Designing a minibinder for a RelE/ParE family toxin

The target is a bacterial toxin of the RelE/ParE family, from a type II toxin-antitoxin system; the sequence shown may be just one domain of it.

Target sequence: MDFEIEKKELIELYTTGKSKRLPPGIAYKFVDRIERIKASKTIDDLRNPPSMNFEKMQGHDNTFSIRLNQQYRLIFIVEFADKEMKTGKVYVKEIWDHGKKY

The starting binder has 89 residues: GEEEVEGGVTLKEYREEAKSMVEKVKDEEQAKRKTNILLQMLKSPNREVRKVAIKALRELAKNKNKKIARVAKRKIKKAKKMGIDTNLQ

Computed backbone of the complex, before any changes:
């Protein structure tokens, strides 16, 4: 699926692998998850592996999360292009660590 | 459970990530990103994380793709210029 990364620090992280604020292990996970989003055909592809814990966020329109590890989650929005809400463009918003946003 | 090293990341996770970085690298662009991540691991206060990182960089420097190998070799040279110990065993 097409994607766009909104935060400058996360754009730099994806394009270069560099991050000032995130541990390198989390930086790797982020890059890995973006590659998975890029390779996906539909949103359902992100349900695998189950360890990514793909979830729709309650109280937020078309907002989803996937786990980077036990403490960090990637938050993104999907602008769906179809009535079945399967395909569209992914907007990568931020990384969460129990209330701390990156 | 395995001991957390930094920011919720365990030594086991670092080993798995480093292995994946070496095995899955496809091109020069991926090598640049991955070797920058490995360079940050070389700055870790944890000696075992630093060993994982330098081992992975050395493996990438031997990659069949000359562009990937060159990127890794440049990153090892950069680490040495920064005063990072690249001779860990």
């Amino acid at each position: 699926m097409d994607f766009e990364i909104e935060k400058k620090e996360l754009i730099e992280l994806y394009t270069t692998g560099k991050s000032k604020r995130l541990p390198p292990g989390i930086a790797y996970k982020f890059v890995d998850r973006i590659e998975r989003i890029k390779a996906s055909k539909t949103i359902d592809d992100l349900r695998n592996p189950p360890s990514m814990n793909f979830e729709k966020m309650q109280g937020h329109d078309n907002t989803f999360s996937i786990r980077l590890n036990q403490q960090y989650r990637l938050i993104f929005i999907v602008e769906f292009a179809d009535k079945e809400m399967k395909t569209g463009k992914v907007y990568v918003k931020e990384i969460w660590d129990h209330g701390k946003k990156y | 459970g395995e001991e957390e090293v930094e920011g919720g990341v365990t030594l086991k996770e670092y080993r798995e990530e480093a292995k994946s970085m070496v095995e899955k690298v496809k091109d020069e662009e991926q090598a640049k990103r991955k070797t920058n991540i490995l360079l940050q691991m070389l700055k870790s206060p944890n000696r075992e994380v630093r060993k994982v990182a330098i081992k992975a960089l050395r493996e990438l420097a031997k990659n069949k793709n000359k562009k990937i190998a060159r990127v890794a070799k440049r990153k090892i040279k950069k680490a040495k210029k920064m005063g990072i110990d690249t001779n860990l065993q």

The site on the target spans a helix and loop from Y14 to S19, a stretch from P23 into the helix bearing Y28 and K29, and a patch around N69 and Q71. All structures and binding effects here are computed, and none has been measured. Each trial makes one substitution in the baseline, the best design so far.

1. E17, in the binder's first helix, rests against target G25, Y28 and K29 and forms a salt bridge with K29. What's the likely effect of E17Q? A predicted gain in binding, and it becomes the baseline. Glutamine gives up K29 but still lies against G25 and Y28, and it hydrogen-bonds to the G25 backbone. Elsewhere, binder G7 gains a backbone hydrogen bond to target N69, while binder R33 loses its bond to the backbone of target Y14. An amide can donate a hydrogen bond where a carboxylate cannot, which may matter more here than the salt bridge.

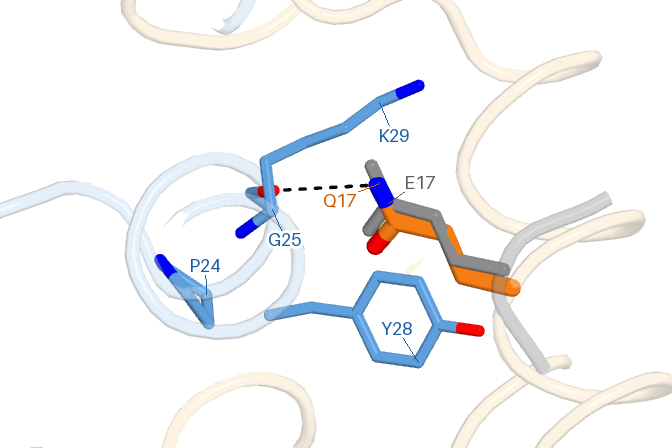
E17Q with target P24, G25, Y28 and K29, showing the old side chain in gray, the new one in orange and the target's residues in blue. In every panel, a dashed line is a polar contact in that particular model; the text follows the consensus of the predictions, so the two can differ.

2. Binder S44 sits in a loop and has no lasting contact with the target. Would you expect S44N to destabilise the complex? No, predicted stability stays about the same, and the baseline keeps serine. Asparagine finds no partner either, so the exchange probably goes unnoticed at the interface.

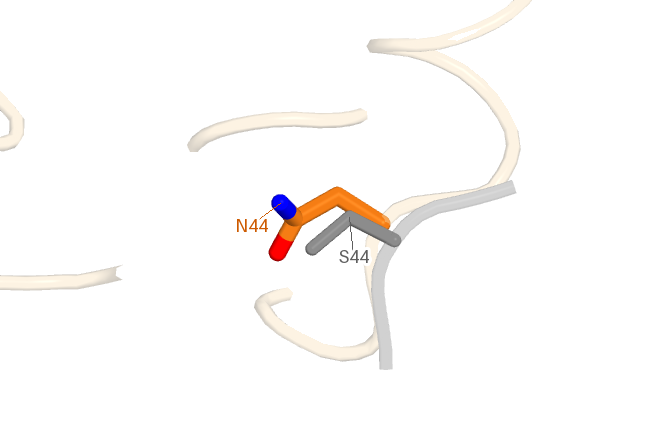
S44N, with no target residue near enough to be drawn.

3. M21, in the binder's first helix, leans on target Y28. Can I order M21L without worrying about losing binding? No, predicted binding drops sharply, so methionine stays. Leucine still touches Y28, and the contacts alone don't explain the loss. Its shorter, branched side chain may fit the ring less well than flexible methionine does.

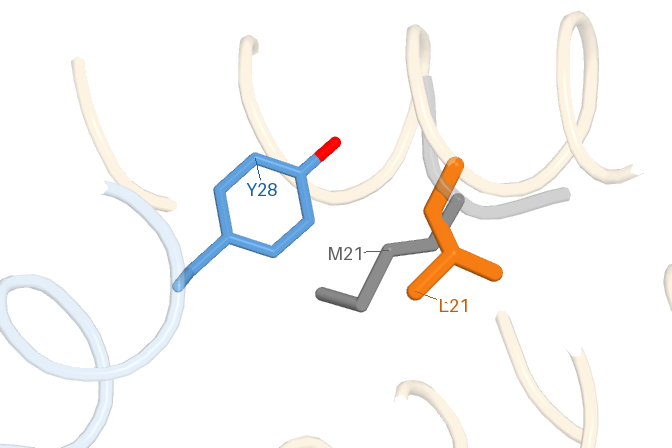
M21L beside target Y28.

4. E6, in a loop near the binder's N-terminus, only grazes target P23 and P24. I only have budget for variants that improve binding, so does E6D qualify? It qualifies: predicted binding goes up, and D6 joins Q17 in the baseline. Aspartate keeps the charge on a shorter side chain and brushes the same two prolines. The contacts offer no clear reason for the gain.

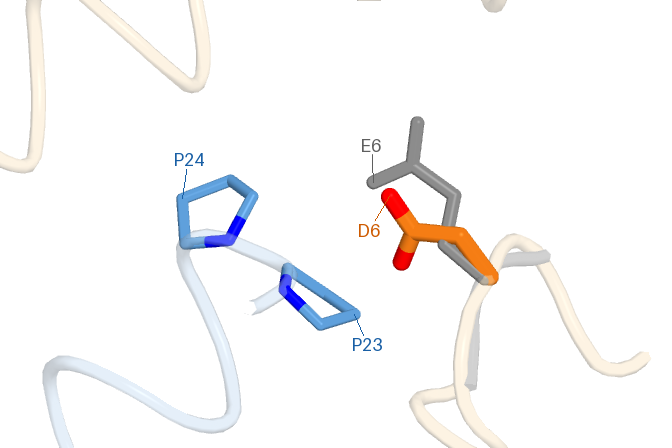
E6D next to target P23 and P24.

5. Binder Q17 lies against target G25 and Y28 and hydrogen-bonds to the G25 backbone. Does the Q17M variant still hold onto the target as well as before? No, it is predicted to hold on far less well, and glutamine is retained. Methionine reaches both residues but makes no hydrogen bond, suggesting that filling this space is not enough without the amide.

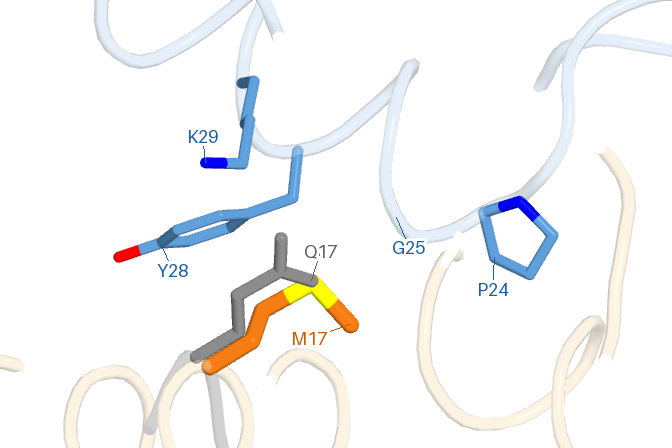
Q17M among target P24, G25, Y28 and K29.

6. Binder M21 has target Y28 as its partner. If you tried M21F, what outcome for binding would you anticipate? A steep predicted decline, which leaves the baseline unchanged. Phenylalanine touches Y28 and also target V31, and binder R33 picks up contacts with target Y14. However, binder Q17 trades G25, hydrogen bond included, for K29, and binder Y14 comes away from target P24. The rigid ring may shift the first helix; like leucine, it seems a poorer fit than methionine.

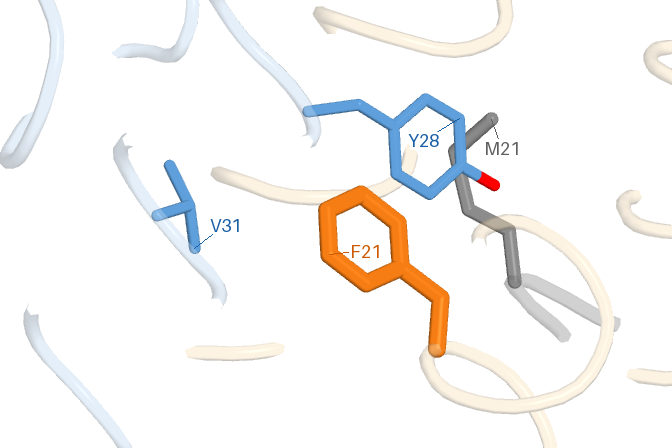
M21F with target Y28 and V31.

7. I37, in the binder's second helix, nestles among target G17, P24 and Y28. What's the likely effect of I37R? A large predicted loss in binding, so it is not carried forward. The variant cannot be placed on the target with confidence, leaving no reliable contacts to read. A long, charged side chain is probably ill suited to this largely nonpolar spot.

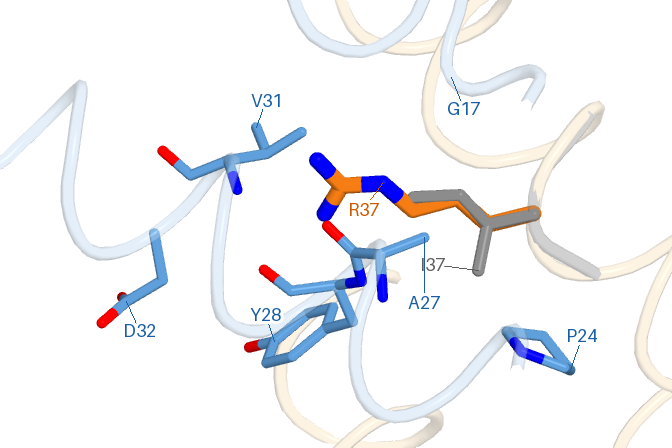
I37R laid onto the earlier design's pose, with target G17, P24, A27, Y28, V31 and D32.

8. E13, in the binder's first helix, makes only glancing contact with target K29. Would you expect E13N to destabilise the complex? No, stability is predicted to be much the same, and the baseline keeps E13. Asparagine has no persistent target contact, which suggests that the nearby opposite charges were contributing little.

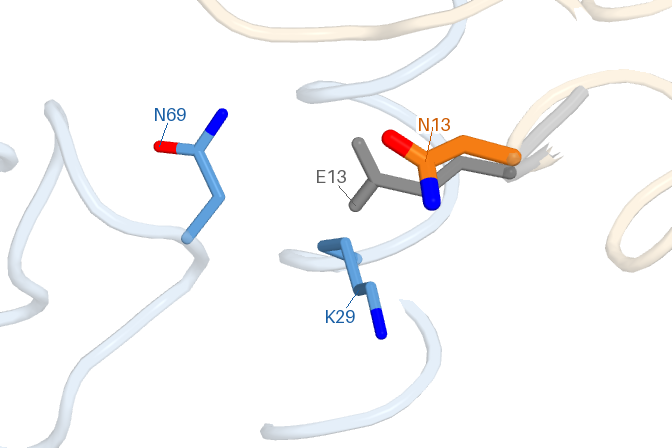
E13N with target K29 and N69.

9. Binder G8, in the N-terminal loop, hydrogen-bonds through its backbone to target N69 and Q71. Can I order G8L without risking binding? No, binding likely falls a long way, and glycine stays. Leucine lies against target Q71 and Y72, but the backbone bonds from position 8 disappear, as does the one from binder G7 to N69. Having no side chain probably lets glycine bring the loop close enough, and in the right shape, to make them.

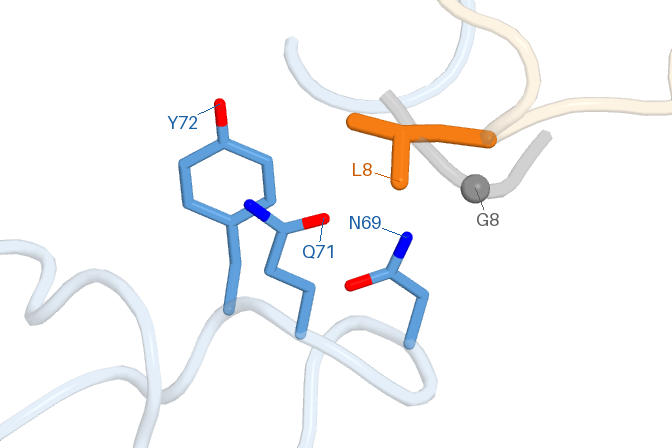
G8L with target N69, Q71 and Y72.

10. Binder I37 touches target G17, P24 and Y28. On a budget reserved for improvements, does I37A qualify? It doesn't: predicted binding goes far down, and isoleucine is kept. As with arginine, no trustworthy bound arrangement emerges. Alanine is nonpolar but small, so the two results together suggest that this position needs both bulk and hydrophobicity.

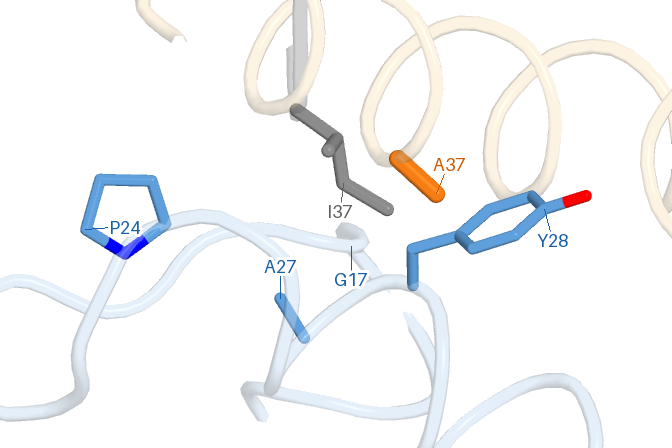
I37A with target G17, P24, A27 and Y28.

11. Binder D6 brushes target P23 and P24. Does the D6S variant hold on as well as before? No, its predicted hold is weaker, so aspartate remains. Serine skims only P23, and binder Y14 loses a hydrogen bond that it makes to the target's G25 backbone in the baseline. Since aspartate outdoes both glutamate and serine, its combination of short reach and charge may help position the loop.

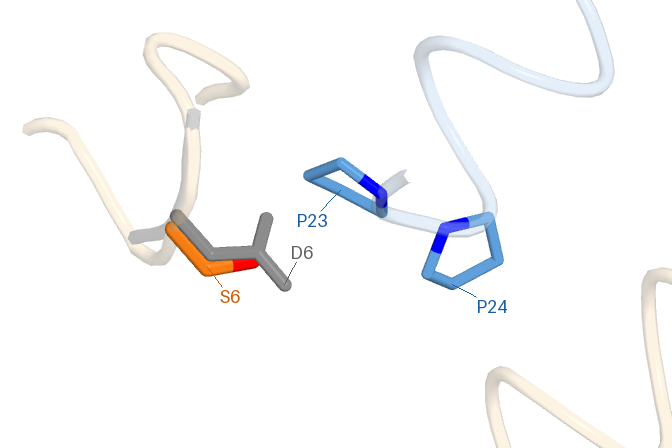
D6S next to target P23 and P24.

12. The binder's Y14, in its first helix, lies on target P24 and G25 and hydrogen-bonds to the G25 backbone. If you tried Y14W, what would you anticipate? A large decline in predicted binding, so tyrosine stays. Tryptophan keeps no stable contact, and binder G7 and V9 lose target N69 and I26, respectively. Binder Q30 and R33 gain contacts with target E35 and Y14, but binder K24 comes near the like charge of target R36. The larger ring, lacking tyrosine's hydroxyl, probably cannot sit in the same place.

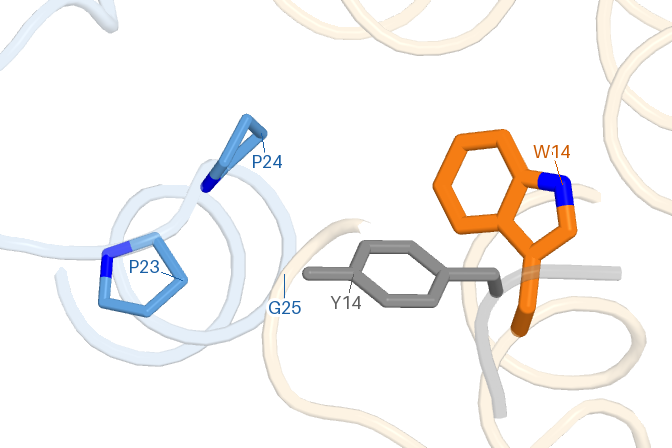
Y14W with target P23, P24 and G25.

13. Binder Q17 contacts target Y28 and G25, with a hydrogen bond to the latter's backbone. What's the likely effect of Q17E, which restores the original residue now that D6 is present? Likely a loss in binding, and the baseline keeps glutamine. Glutamate touches G25, Y28 and K29, but the G25 hydrogen bond is gone, along with binder G7's bond to target N69. Binder R33 regains its bond to target Y14, and binder K24 approaches the positive target R36. With methionine also falling short, the amide looks like the useful feature.

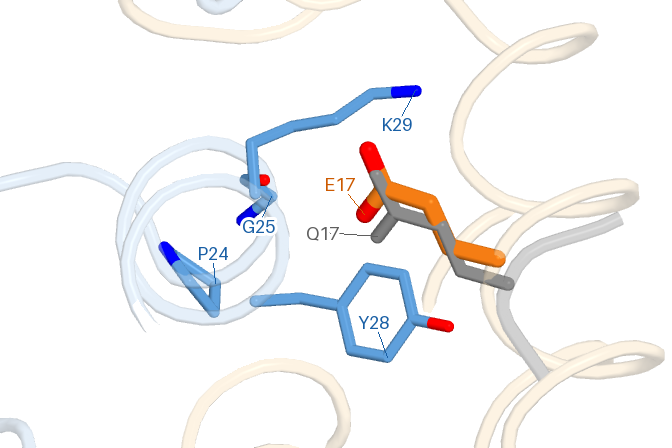
Q17E among target P24, G25, Y28 and K29.

14. R33, in the binder's second helix, rests on target T15 and T16 and forms a salt bridge with target E35. Would you expect R33I to destabilise the complex? No, the complex is likely stabilised, and I33 enters the baseline alongside D6 and Q17. Isoleucine keeps both threonine contacts without the salt bridge. A compact hydrophobic side chain may suit their methyl groups better, and an exposed ion pair often adds little because it competes with water.

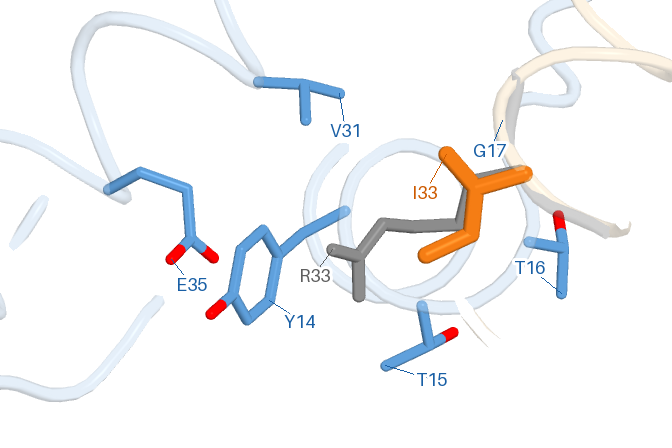
R33I with target Y14, T15, T16, G17, V31 and E35.

15. Q40, also in the binder's second helix, touches target P24. Can I order Q40E without worrying about losing binding? Yes, predicted binding holds about steady, though without a gain the baseline keeps glutamine. Glutamate still meets P24, while binder N36 loses a contact with target G17. The two side chains have nearly the same shape, which may count for more here than charge.

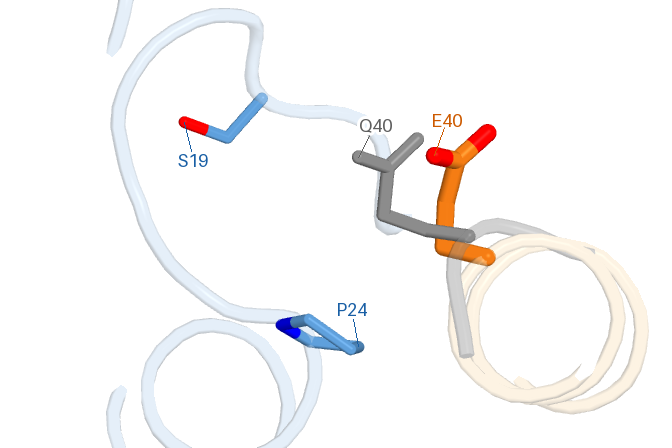
Q40E with target S19 and P24.

16. Binder V9, in the N-terminal loop, sits against target G25 and I26. If I can pay only for improvements, does V9T qualify? It doesn't: predicted binding is flat, and valine stays. Threonine keeps G25 but not I26, and binder D6 and I37 lose their contacts with target P23 and P24, respectively. Its valine-like shape may be why the substitution is tolerated despite those losses.

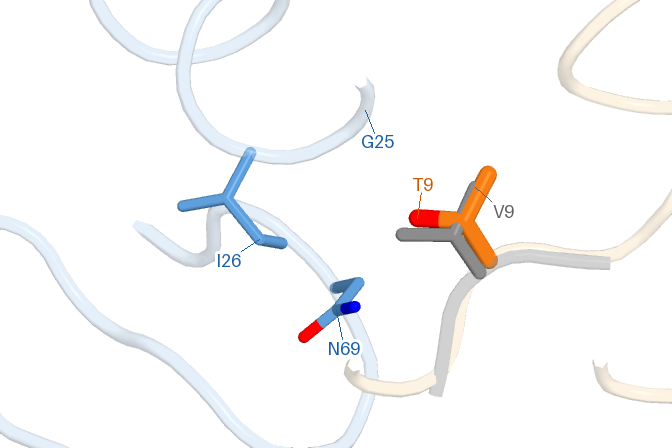
V9T with target G25, I26 and N69.

17. Binder Y14 covers target P24 and G25, bonding to the G25 backbone. Does the Y14I variant still hold onto the target as well? No, it is predicted to hold on less well and is not adopted. Isoleucine only just reaches G25, and a new salt bridge between binder E13 and target K29 does not make up the difference. Taken with tryptophan, this suggests that tyrosine's size and hydroxyl suit the position.

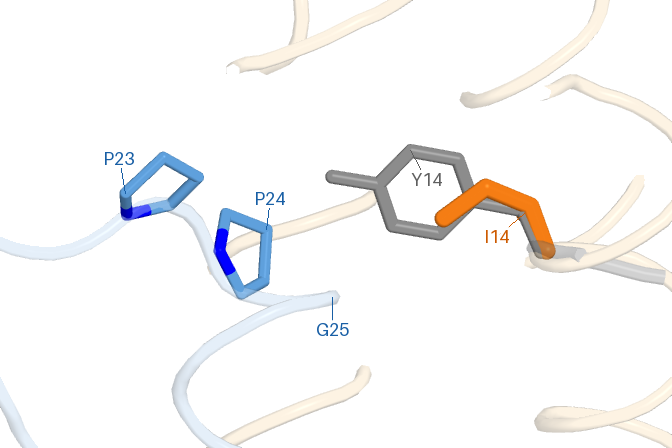
Y14I with target P23, P24 and G25.

The best design overall is E6D/E17Q/R33I. Its predicted binding is far better than that of the starting design, and its interface is modelled with confidence.

Final sequence: GEEEVDGGVTLKEYREQAKSMVEKVKDEEQAKIKTNILLQMLKSPNREVRKVAIKALRELAKNKNKKIARVAKRKIKKAKKMGIDTNLQ

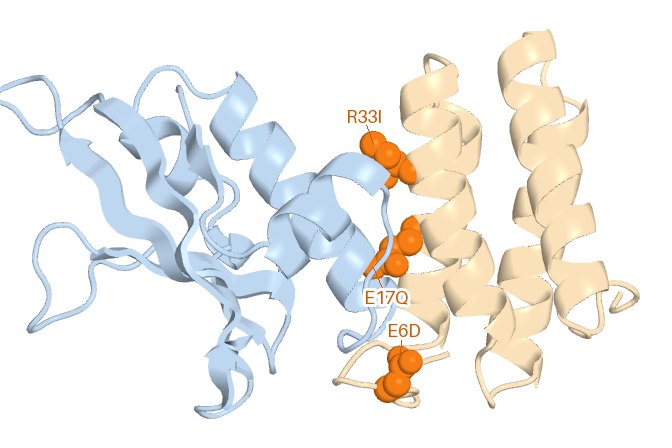
The whole final complex, with the target in pale blue, the binder in pale orange and the side chains that differ from the start as orange spheres.

So what does this target want from a binder? The predictions favor close coverage of target P24, G25 and Y28, backed by hydrogen bonds to the G25 backbone. On the binder, that means tyrosine at 14, glutamine at 17, flexible methionine at 21 and a bulky hydrophobic residue, here isoleucine, at 37. They also favor glycine at 8 for backbone bonds to target N69 and Q71, aspartate at 6, and isoleucine at 33 against target T15 and T16. Binder positions 9, 13, 40 and 44 tolerate the one conservative or polar substitution tried at each, without a predicted gain.

The predictions argue against a bulky side chain at binder position 8, a charged or very small one at 37, leucine or phenylalanine at 21, and any exchange that gives up the hydrogen bonds from 14 or 17. Salt bridges to target K29 and E35 appear dispensable, since predicted binding improves with the substitutions that remove them.